Designing a Binder for a Tetratricopeptide Repeat Protein

The most distinctive residue at this site is a tryptophan, the only one in the target sequence shown. It sits on a target helix right after a lysine, so a binder meets a broad aromatic surface and a positive charge side by side. The target is a tetratricopeptide repeat protein from Rummeliibacillus pycnus, and the sequence may be one domain of it. Such repeats are pairs of helices that stack into a scaffold, often one that holds other proteins.

Target sequence: MNIDKLKEEYGKLSEFIYFDGSQYFREQTSSIQRVKKFIEDAEQIINLSLINQELYFLYSTLGYAYRVINEANQAIYYFKKCLNLDEHHPKWRIVTLIRLGEAYKYANLHKKALQLFDCALNLSIDFQITNYKDFIFQHKGKCLMELGEIEFAKEYLYEALKIRKVSGHVELIQSTQTVLDYLNNNNRFE

Starting binder, 63 residues: SLEKLVEELERLLRELREAVEAGDLEKADKTYKQIIYISSEIEDYLAFGPGISPADQAMKPSR

The two are predicted to dock like this:
């Protein structure tokens, strides 16, 4: 097993990943076994002599894989290892903060997740790296939706949608629109 | 391209020097942060060439 083969294996995981509308559109897997196979293969090479770019790939994809099998504490562990690697890499740190926030949300630590999304936004402003703002707003919106803060959730989701429509990426647009359609078609109970 | 990244770094270094000489520490801080960012992009390019690095492949947050 090497990095190139692991990249191919990671790319195929999308066949077994779906957004679960009954679970606030959290990502879930249709095959825990296939995702665990990736985890096993990635963990076998973690002790090799890897450059930081390769090690960042391992930790970030392990964090993702553990999140989608609902092992949120392991996801947090690996995304924190990413933070140890992203010194002098502000793009890496922004993305890691977003993904760590998602992992905290899966651990049902929603307020911690919101703090991390806000940290990512502040870093985006400080370094003038603006191409992740739609992801920050999307995930903050979904986190607020899970907390029952429906009007604030819609505000962030509409901001994400506005950005995504300008960039024209159909899959991103559809992801945000699906959540907004759900919120607009359902009555809030509070 | 690497050539464009190096040209951008040269421009940012001139901007940083000018900001420091003018005593504009807010502009110097913003320029320095851009230098850090461009330097990290050069590092990635040198590691993997014009292709996508493993880090870049992993860099897409969930939809």
């Amino acid at each position: 097993m090497n990095i190139d083969k692991l990249k191919e294996e990671y790319g195929k995981l999308s066949e077994f990943i779906y957004f679960d509308g009954s679970q606030y559109f959290r990502e879930q897997t249709s095959s825990i076994q296939r995702v665990k196979k990736f985890i096993e293969d990635a963990e076998q090479i973690i002790n090799l002599s890897l450059i930081n770019q390769e090690l960042y790939f391992l930790y970030s994809t392990l964090g993702y894989a553990y999140r989608v099998i609902n092992e949120a504490n392991q996801a947090i562990y690996y995304f924190k290892k990413c933070l140890n690697l992203d010194e002098h890499h502000p793009k890496w740190r922004i993305v890691t903060l977003i993904r760590l926030g998602e992992a905290y949300k899966y651990a049902n630590l929603h307020k911690k997740a919101l703090q991390l999304f806000d940290c990512a936004l502040n870093l985006s402003i400080d370094f003038q790296i603006t191409n992740y703002k739609d992801f920050i707003f999307q995930h903050k919106g979904k986190c607020l939706m899970e907390l029952g803060e429906i009007e604030f959730a819609k505000e962030y989701l509409y901001e994400a949608l506005k950005i995504r429509k300008v960039s024209g990426h159909v899959e991103l647009i559809q992801s945000t629109q699906t959540v907004l359609d759900y919120l607009n078609n359902n009555n809030r109970f509070e | 391209s690497l050539e464009k990244l190096v040209e951008e770094l040269e421009r940012l270094l001139r901007e940083l020097r000018e900001a420091v000489e003018a005593g504009d520490l807010e502009k110097a801080d913003k320029t320095y942060k851009q230098i850090i960012y461009i330097s990290s992009e050069i590092e990635d390019y040198l590691a993997f060439g014009p292709g996508i690095s493993p880090a870049d492949q992993a860099m897409k947050p969930s939809r």

Every verdict on binding below is a prediction drawn from a modelled interface, and the structures are computed too; nothing here is measured. Whether any of these designs really binds is unknown.

The tryptophan is the target's W92 and the lysine is K91. In the starting model, the binder meets them with its second and third helices. A55 of the binder lies against W92, while E41 and D56 each form a salt bridge with K91. Nearby, the binder's I36 and Y37 cover target P90, and F48 rests on I51, Q53 and E54. At the far end, the binder's last residue, R63, reaches F19, E171, L172 and S175 of the target. Each trial below changes the best design so far, called the parent.

1. The first trial makes one swap, T31→A, in the binder's helix 2. T31 has no steady contact with the target. Assessed for binding to the target, the T31→A variant is predicted to bind about as strongly as the parent, which stays in place. A31 touches nothing on the target either. A small change at a position that faces away from the interface probably has little to disturb.

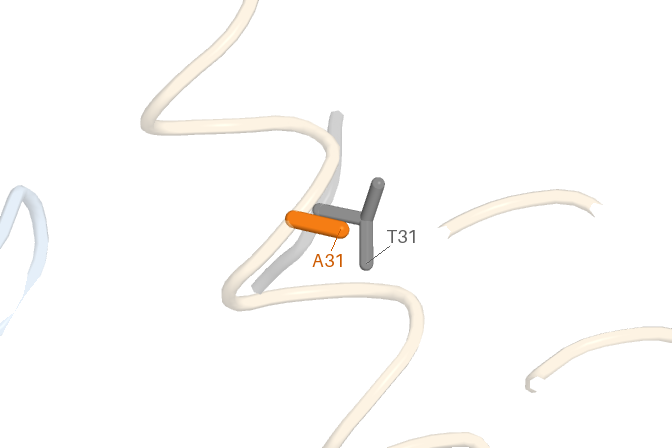
Close-up of T31→A, with the old side chain in gray and the new one in orange; no target residue, which would be blue, is close enough to be drawn. Only one of the repeated predictions is pictured each time, with dashes for its possible hydrogen bonds; only those that persist from model to model count as bonds in the text.

2. This trial combines three swaps: E41→K, E43→K and R63→K. In the parent, E41 forms a salt bridge with target K91, E43 hydrogen-bonds to H89, and R63 pairs with E171 while lying against F19, L172 and S175. For this triple variant, binding to the target probably deteriorates, so the parent is kept. The model doesn't place the new side chains reliably. One likely factor is charge, since K41 would set a positive group near the positive K91, but the three swaps can't be separated.

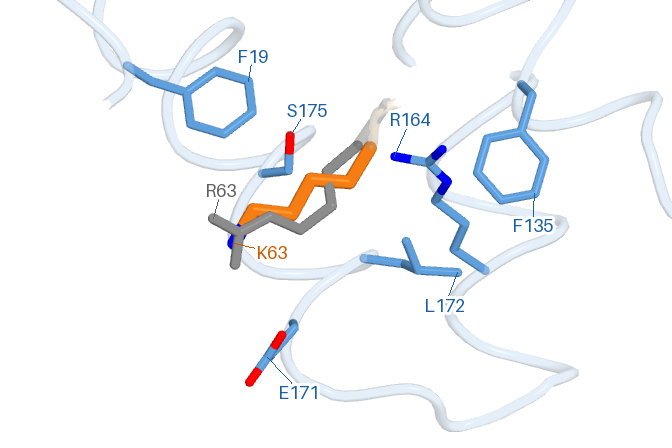
Close-up of R63→K near target residues F19, F135, R164, E171, L172 and S175.

3. Here the swaps are E41→D, A55→G and R63→E. E41 bridges to K91, A55 lies against W92, and R63 bridges to E171. With all three installed, the binder is expected to prove far inferior, and the parent remains. None of the new side chains has a dependable position in the model. R63→E reverses the charge facing the negative E171, which probably hurts, although the trial doesn't show how much of the loss belongs to each swap.

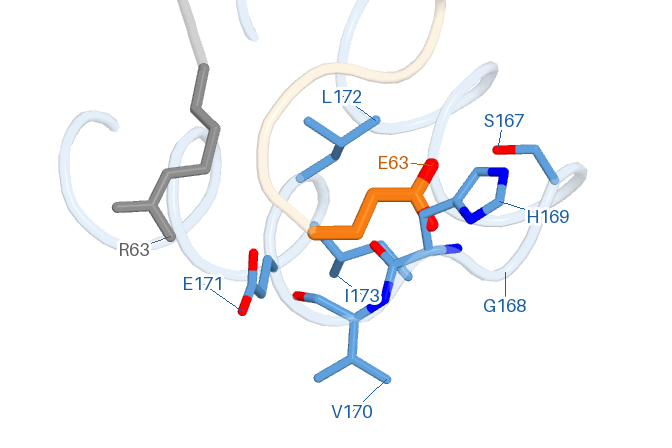
Close-up of R63→E, laid onto the earlier design's pose, near target residues S167, G168, H169, V170, E171, L172 and I173.

4. The single swap is D44→P, in the binder's helix 2. D44 hydrogen-bonds to Q53 of the target. The D44→P variant shows essentially unchanged predicted binding, and the parent stays. P44 keeps only a faint contact with Q53. The hydrogen bond therefore seems to contribute little to the prediction, perhaps because a polar contact of this kind is easily replaced by water.

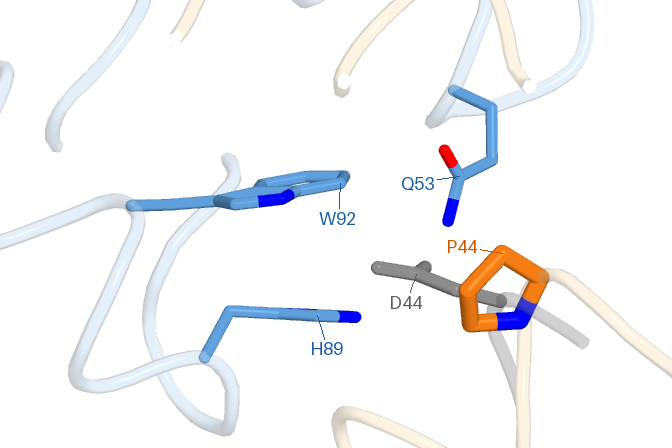
Close-up of D44→P near target residues Q53, H89 and W92.

5. The next swap is I36→M, also in helix 2. I36 rests on H88, P90 and F127 of the target. Assessed for binding to the target, the I36→M variant is predicted to bind less strongly than the parent, which is retained. The model offers no trustworthy placement for M36. Methionine is nonpolar too, so a loss of greasy character can't be the explanation, and the contacts don't supply another.

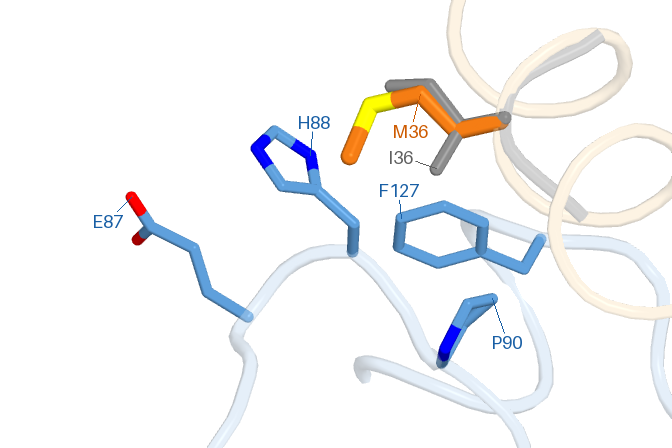
Close-up of I36→M near target residues E87, H88, P90 and F127.

6. Three swaps go in together: I36→K, S40→R and E43→R. I36 covers H88, P90 and F127, S40 lies against H89, and E43 hydrogen-bonds to H89. For this variant, binding to the target probably deteriorates, and the parent is unchanged. All three new side chains are left without a settled position. I36→K puts a charge where a nonpolar side chain met P90 and F127, a plausible cost, but the other two swaps may share the blame.

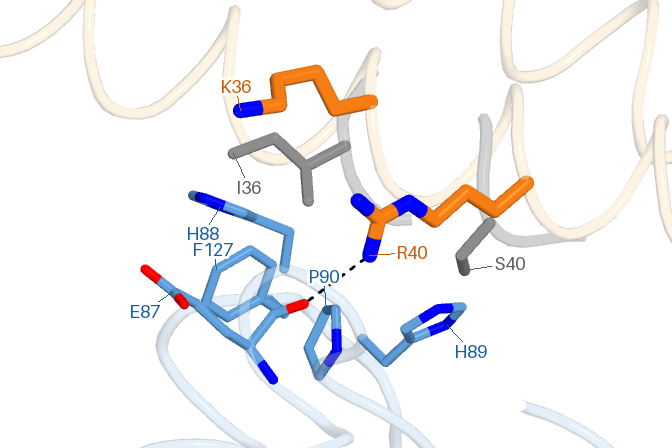
Close-up of I36→K and S40→R near target residues E87, H88, H89, P90 and F127.

7. This trial pairs a mild swap, I36→V, with E41→Q and F48→E. I36 touches H88, P90 and F127; E41 bridges to K91; and F48 rests on I51, Q53 and E54. With these swaps installed, the binder will probably prove inferior, so the parent carries on. The new side chains can't be located with confidence. F48→E gives up an aromatic ring and brings a negative charge near the negative E54, a likely handicap, though E41→Q also removes a charge that pairs with K91.

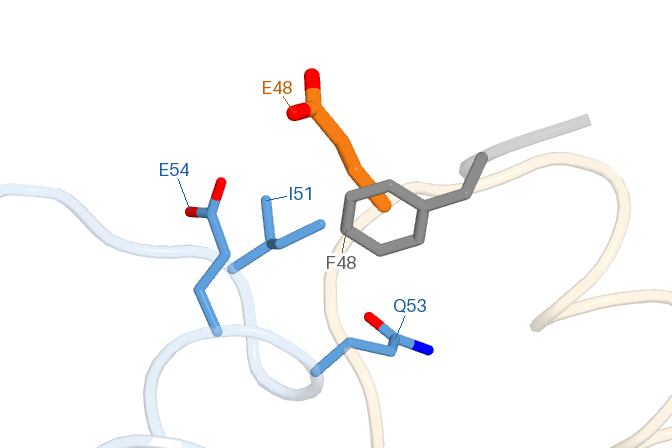
Close-up of F48→E, laid onto the earlier design's pose, near target residues I51, Q53 and E54.

8. The swaps are Q34→W, E43→R and A58→R. Q34 lies against target Q128, and E43 hydrogen-bonds to H89. A58, in the binder's helix 3, rests on F57, and its backbone hydrogen-bonds to R99. The triple variant shows reduced predicted binding to the target, and the parent stays. The model is unsure where any of the three new side chains goes. A58→R is the easiest to suspect, because it replaces a small residue with a large positive one near the positive R99, but no swap is tested alone.

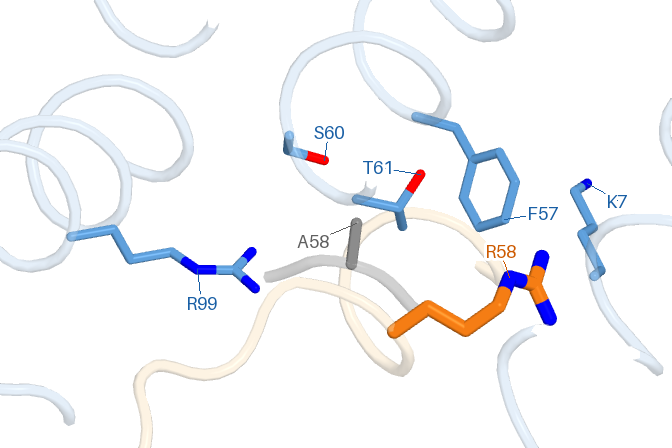
Close-up of A58→R near target residues K7, F57, S60, T61 and R99.

9. One swap returns to a familiar position: I36→S. In the parent, I36 covers H88, P90 and F127. Assessed for binding to the target, the I36→S variant is predicted to bind less strongly than the parent, which is kept. S36 has no reliable placement. Serine is smaller and more polar than isoleucine, so it probably covers P90 and F127 less well.

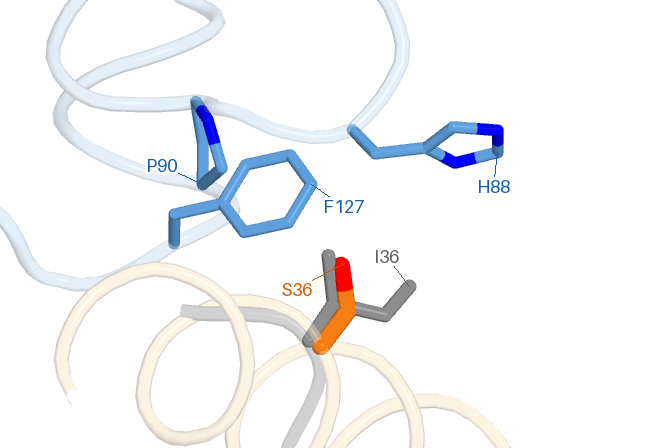
Close-up of I36→S near target residues H88, P90 and F127.

10. The swap is A55→E, in helix 3. A55 is the small residue set against target W92. For the A55→E variant, binding to the target probably deteriorates by a large margin, and the parent remains. E55 gets no dependable position. This swap stands alone, so the predicted loss belongs to it. A longer, charged side chain likely suits this place beside the tryptophan poorly.

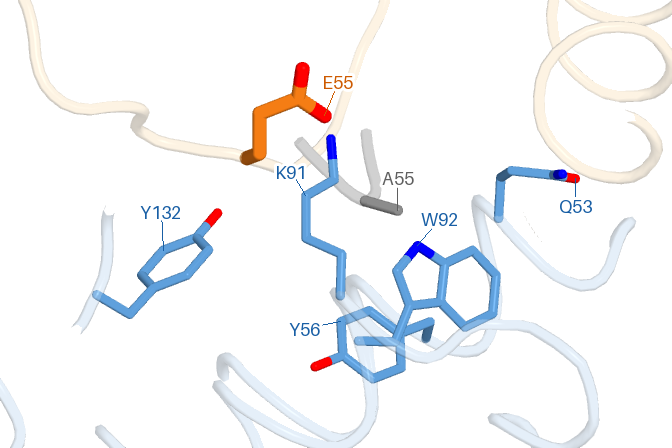
Close-up of A55→E, laid onto the earlier design's pose, near target residues Q53, Y56, K91, W92 and Y132.

11. The swap is D44→E, which keeps the charge and lengthens the side chain. D44 hydrogen-bonds to Q53. With D44→E installed, the binder is expected to prove equivalent, more or less, and the parent stays. E44 turns from Q53 to W92, which it both touches and hydrogen-bonds to, while I36 loses its contact with H88. The extra length probably lets E44 reach W92, yet the prediction hardly moves.

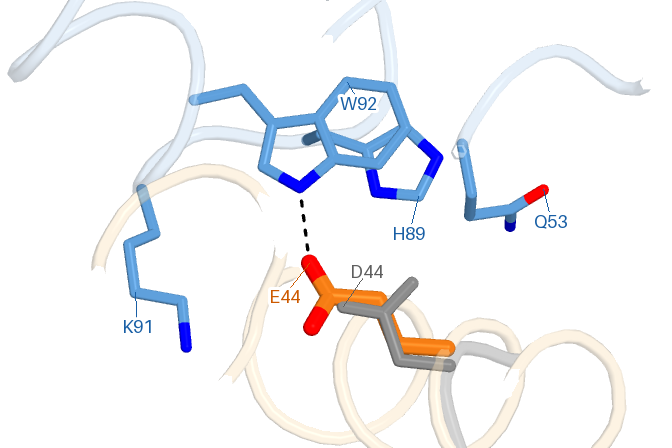
Close-up of D44→E near target residues Q53, H89, K91 and W92.

12. Three interface residues are swapped: Y37→D, D56→W and Q57→L. Y37 rests on P90 and I129, D56 bridges to K91, and Q57 lies against K7 and F57. The variant shows greatly reduced predicted binding to the target, and the parent is retained. None of the replacements can be placed with confidence. D56→W removes a negative charge that faces K91, which may account for part of the loss, but the swaps aren't separated.

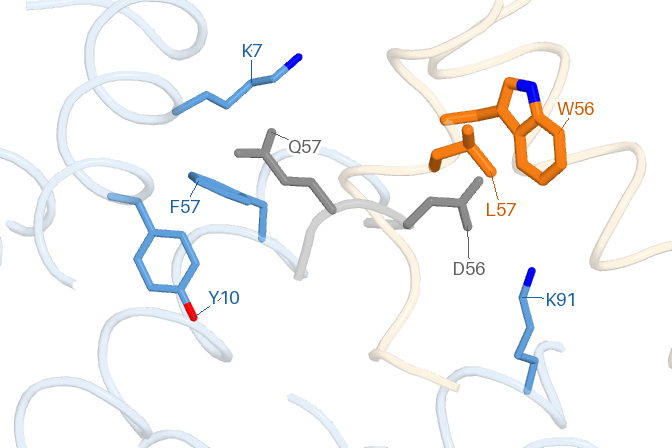
Close-up of D56→W and Q57→L, laid onto the earlier design's pose, near target residues K7, Y10, F57 and K91.

13. The swaps are I36→L, D44→E and A55→V. I36 covers H88, P90 and F127, D44 hydrogen-bonds to Q53, and A55 touches W92. Assessed for binding to the target, this variant is predicted to bind about as strongly as the parent, which stays. L36 keeps only F127. E44 now bridges to K91 and also meets W92, while D56 loses its own bridge to K91. V55 reaches Y56, K91, W92 and V95. Valine is small and nonpolar, which probably helps it fit here, and the gains and losses seem to cancel.

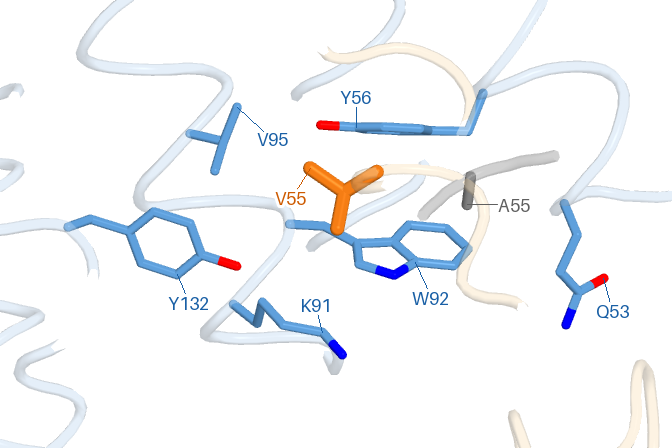
Close-up of A55→V near target residues Q53, Y56, K91, W92, V95 and Y132.

14. The swap is K33→M, in helix 2. K33 lies against D126 and F127 of the target. For the K33→M variant, binding to the target probably deteriorates, and the parent is kept. M33 has no settled position. Methionine is of similar length but carries no charge, so the likely loss is lysine's attraction to the negative D126.

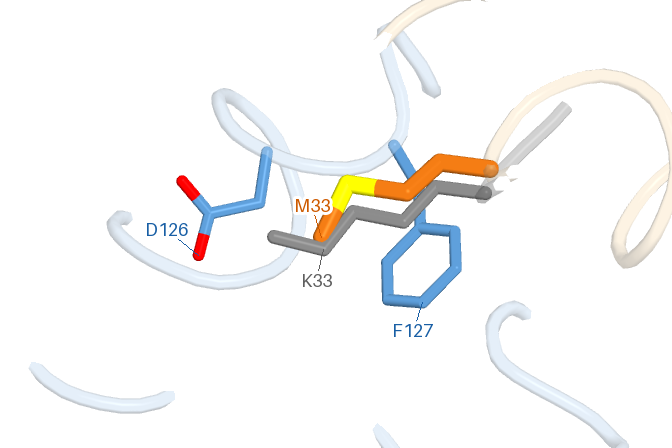
Close-up of K33→M near target residues D126 and F127.

15. The swap is S39→K, again in helix 2. S39 has no steady contact with the target. With S39→K installed, the binder is expected to prove far superior, and this variant becomes the new parent. K39 has no steady contact either. The contacts therefore don't explain the gain, and its cause is best left open.

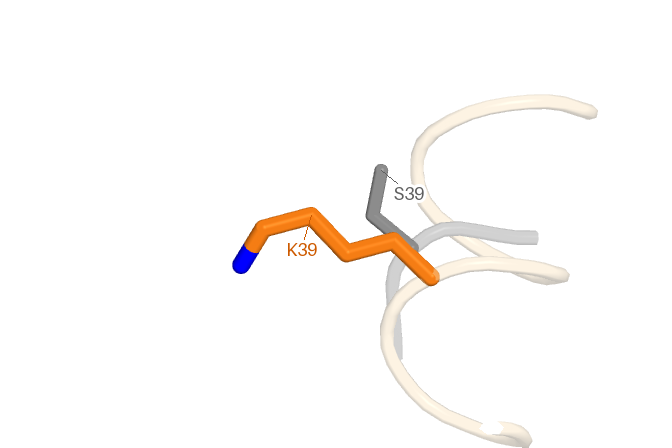
Close-up of S39→K; no target residue is close enough to be drawn.

16. Working from the new parent, this trial swaps M59→L in helix 3. M59 now rests on V95, I98, R99 and F135. The M59→L variant shows nearly unchanged predicted binding to the target, so the S39→K design remains the parent. L59 keeps V95 and F135, picks up Y132, and gives up I98 and R99. One nonpolar side chain replaces another of similar size, which probably explains the small effect.

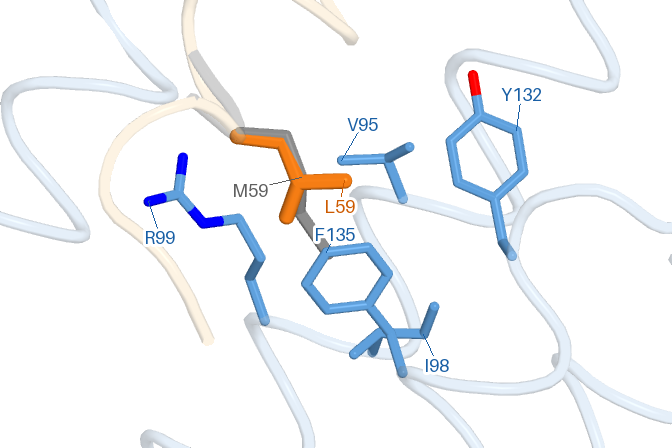
Close-up of M59→L near target residues V95, I98, R99, Y132 and F135.

17. Three swaps come together: L16→F in helix 1, I52→E in a loop, and P61→L in the loop after helix 3. L16 and I52 have no steady target contact, while P61 rests on Y10 and Y64. Assessed for binding to the target, the variant is predicted to bind more strongly than the parent, and it takes over as the new parent. F16 and E52 still touch nothing. L61 keeps both tyrosines and adds S14, F48 gains I3, and M59 loses I98. Leucine's flexible nonpolar side chain may help at 61, but the trial doesn't isolate it.

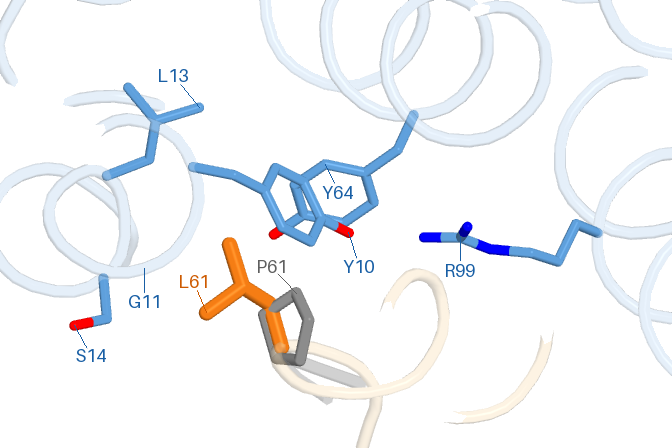
Close-up of P61→L near target residues Y10, G11, L13, S14, Y64 and R99.

18. The swaps are A47→E, A55→P and A58→G. A47 touches Q53, A55 rests on K91, W92 and V95, and the backbone of A58 hydrogen-bonds to Y10 and R99. For this variant, binding to the target probably deteriorates sharply, and the parent from the previous trial stays. E47 moves to I51, P55 keeps W92 but trades K91 and V95 for Q53, and the backbone of G58 bonds to S60 and R99. Many contacts survive, so they don't explain the size of the drop. Proline and glycine both tend to weaken helices, which may matter in helix 3.

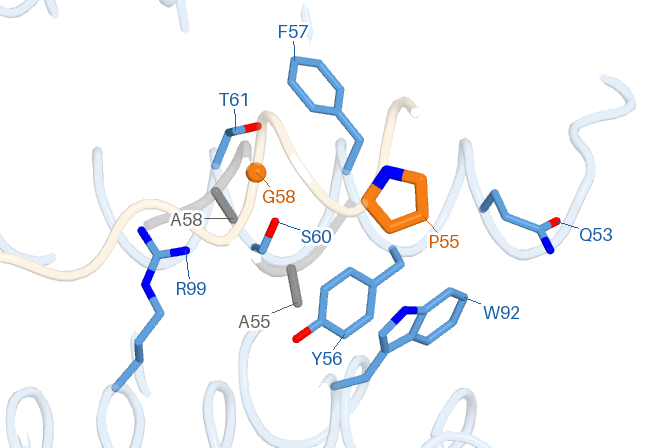
Close-up of A55→P and A58→G near target residues Q53, Y56, F57, S60, T61, W92 and R99.

The best design overall is the one from trial 17. It carries S39→K, L16→F, I52→E and P61→L, and it is predicted to bind far more strongly than the starting design.

Final design: SLEKLVEELERLLREFREAVEAGDLEKADKTYKQIIYIKSEIEDYLAFGPGESPADQAMKLSR

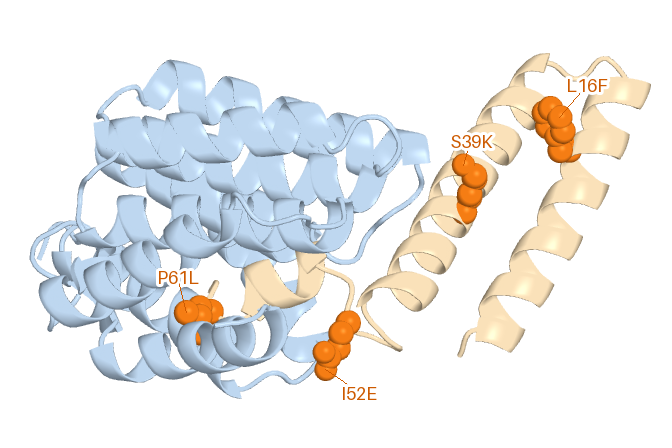
The whole final complex, with the target in pale blue, the binder in pale orange, and the side chains that differ from the start as orange spheres.

What this target wants from a binder

Around W92 and K91, the predictions favor a small nonpolar residue at binder position 55. Alanine serves well, and valine is tolerated alongside two other swaps. Glutamate alone is predicted to be very costly, and glycine and proline appear only in combinations that fare far worse. Negative charge facing K91 also looks useful. The final model keeps salt bridges from E41 and D56, and every combination that changes either residue is predicted to lose binding, though neither is tested alone.

Along helix 2, the predictions favor isoleucine at 36, against P90 and F127. Methionine and serine are each predicted to weaken binding on their own, while leucine holds level in company. Lysine at 33, near D126 and F127, is worth keeping. Position 44 is forgiving, since proline and glutamate both leave the prediction about level. An aromatic residue at 48 and a tyrosine at 37 fit their nonpolar neighbors, but the evidence against replacing them comes only from grouped swaps.

At the far end, a nonpolar residue suits 59, where methionine and leucine are nearly interchangeable. Leucine at 61 belongs to a favorable group, without proof that it is the cause. Arginine at 63 pairs with E171, and both groups that replace it are predicted to do worse.

What to avoid, on these predictions, is charge or bulk at 55, polar residues at 36, and wholesale changes to the charged residues that already have partners. S39→K adds a caution of its own: the largest predicted gain from a single swap comes at a position that touches nothing, so a contact list alone can't show where improvement will be found.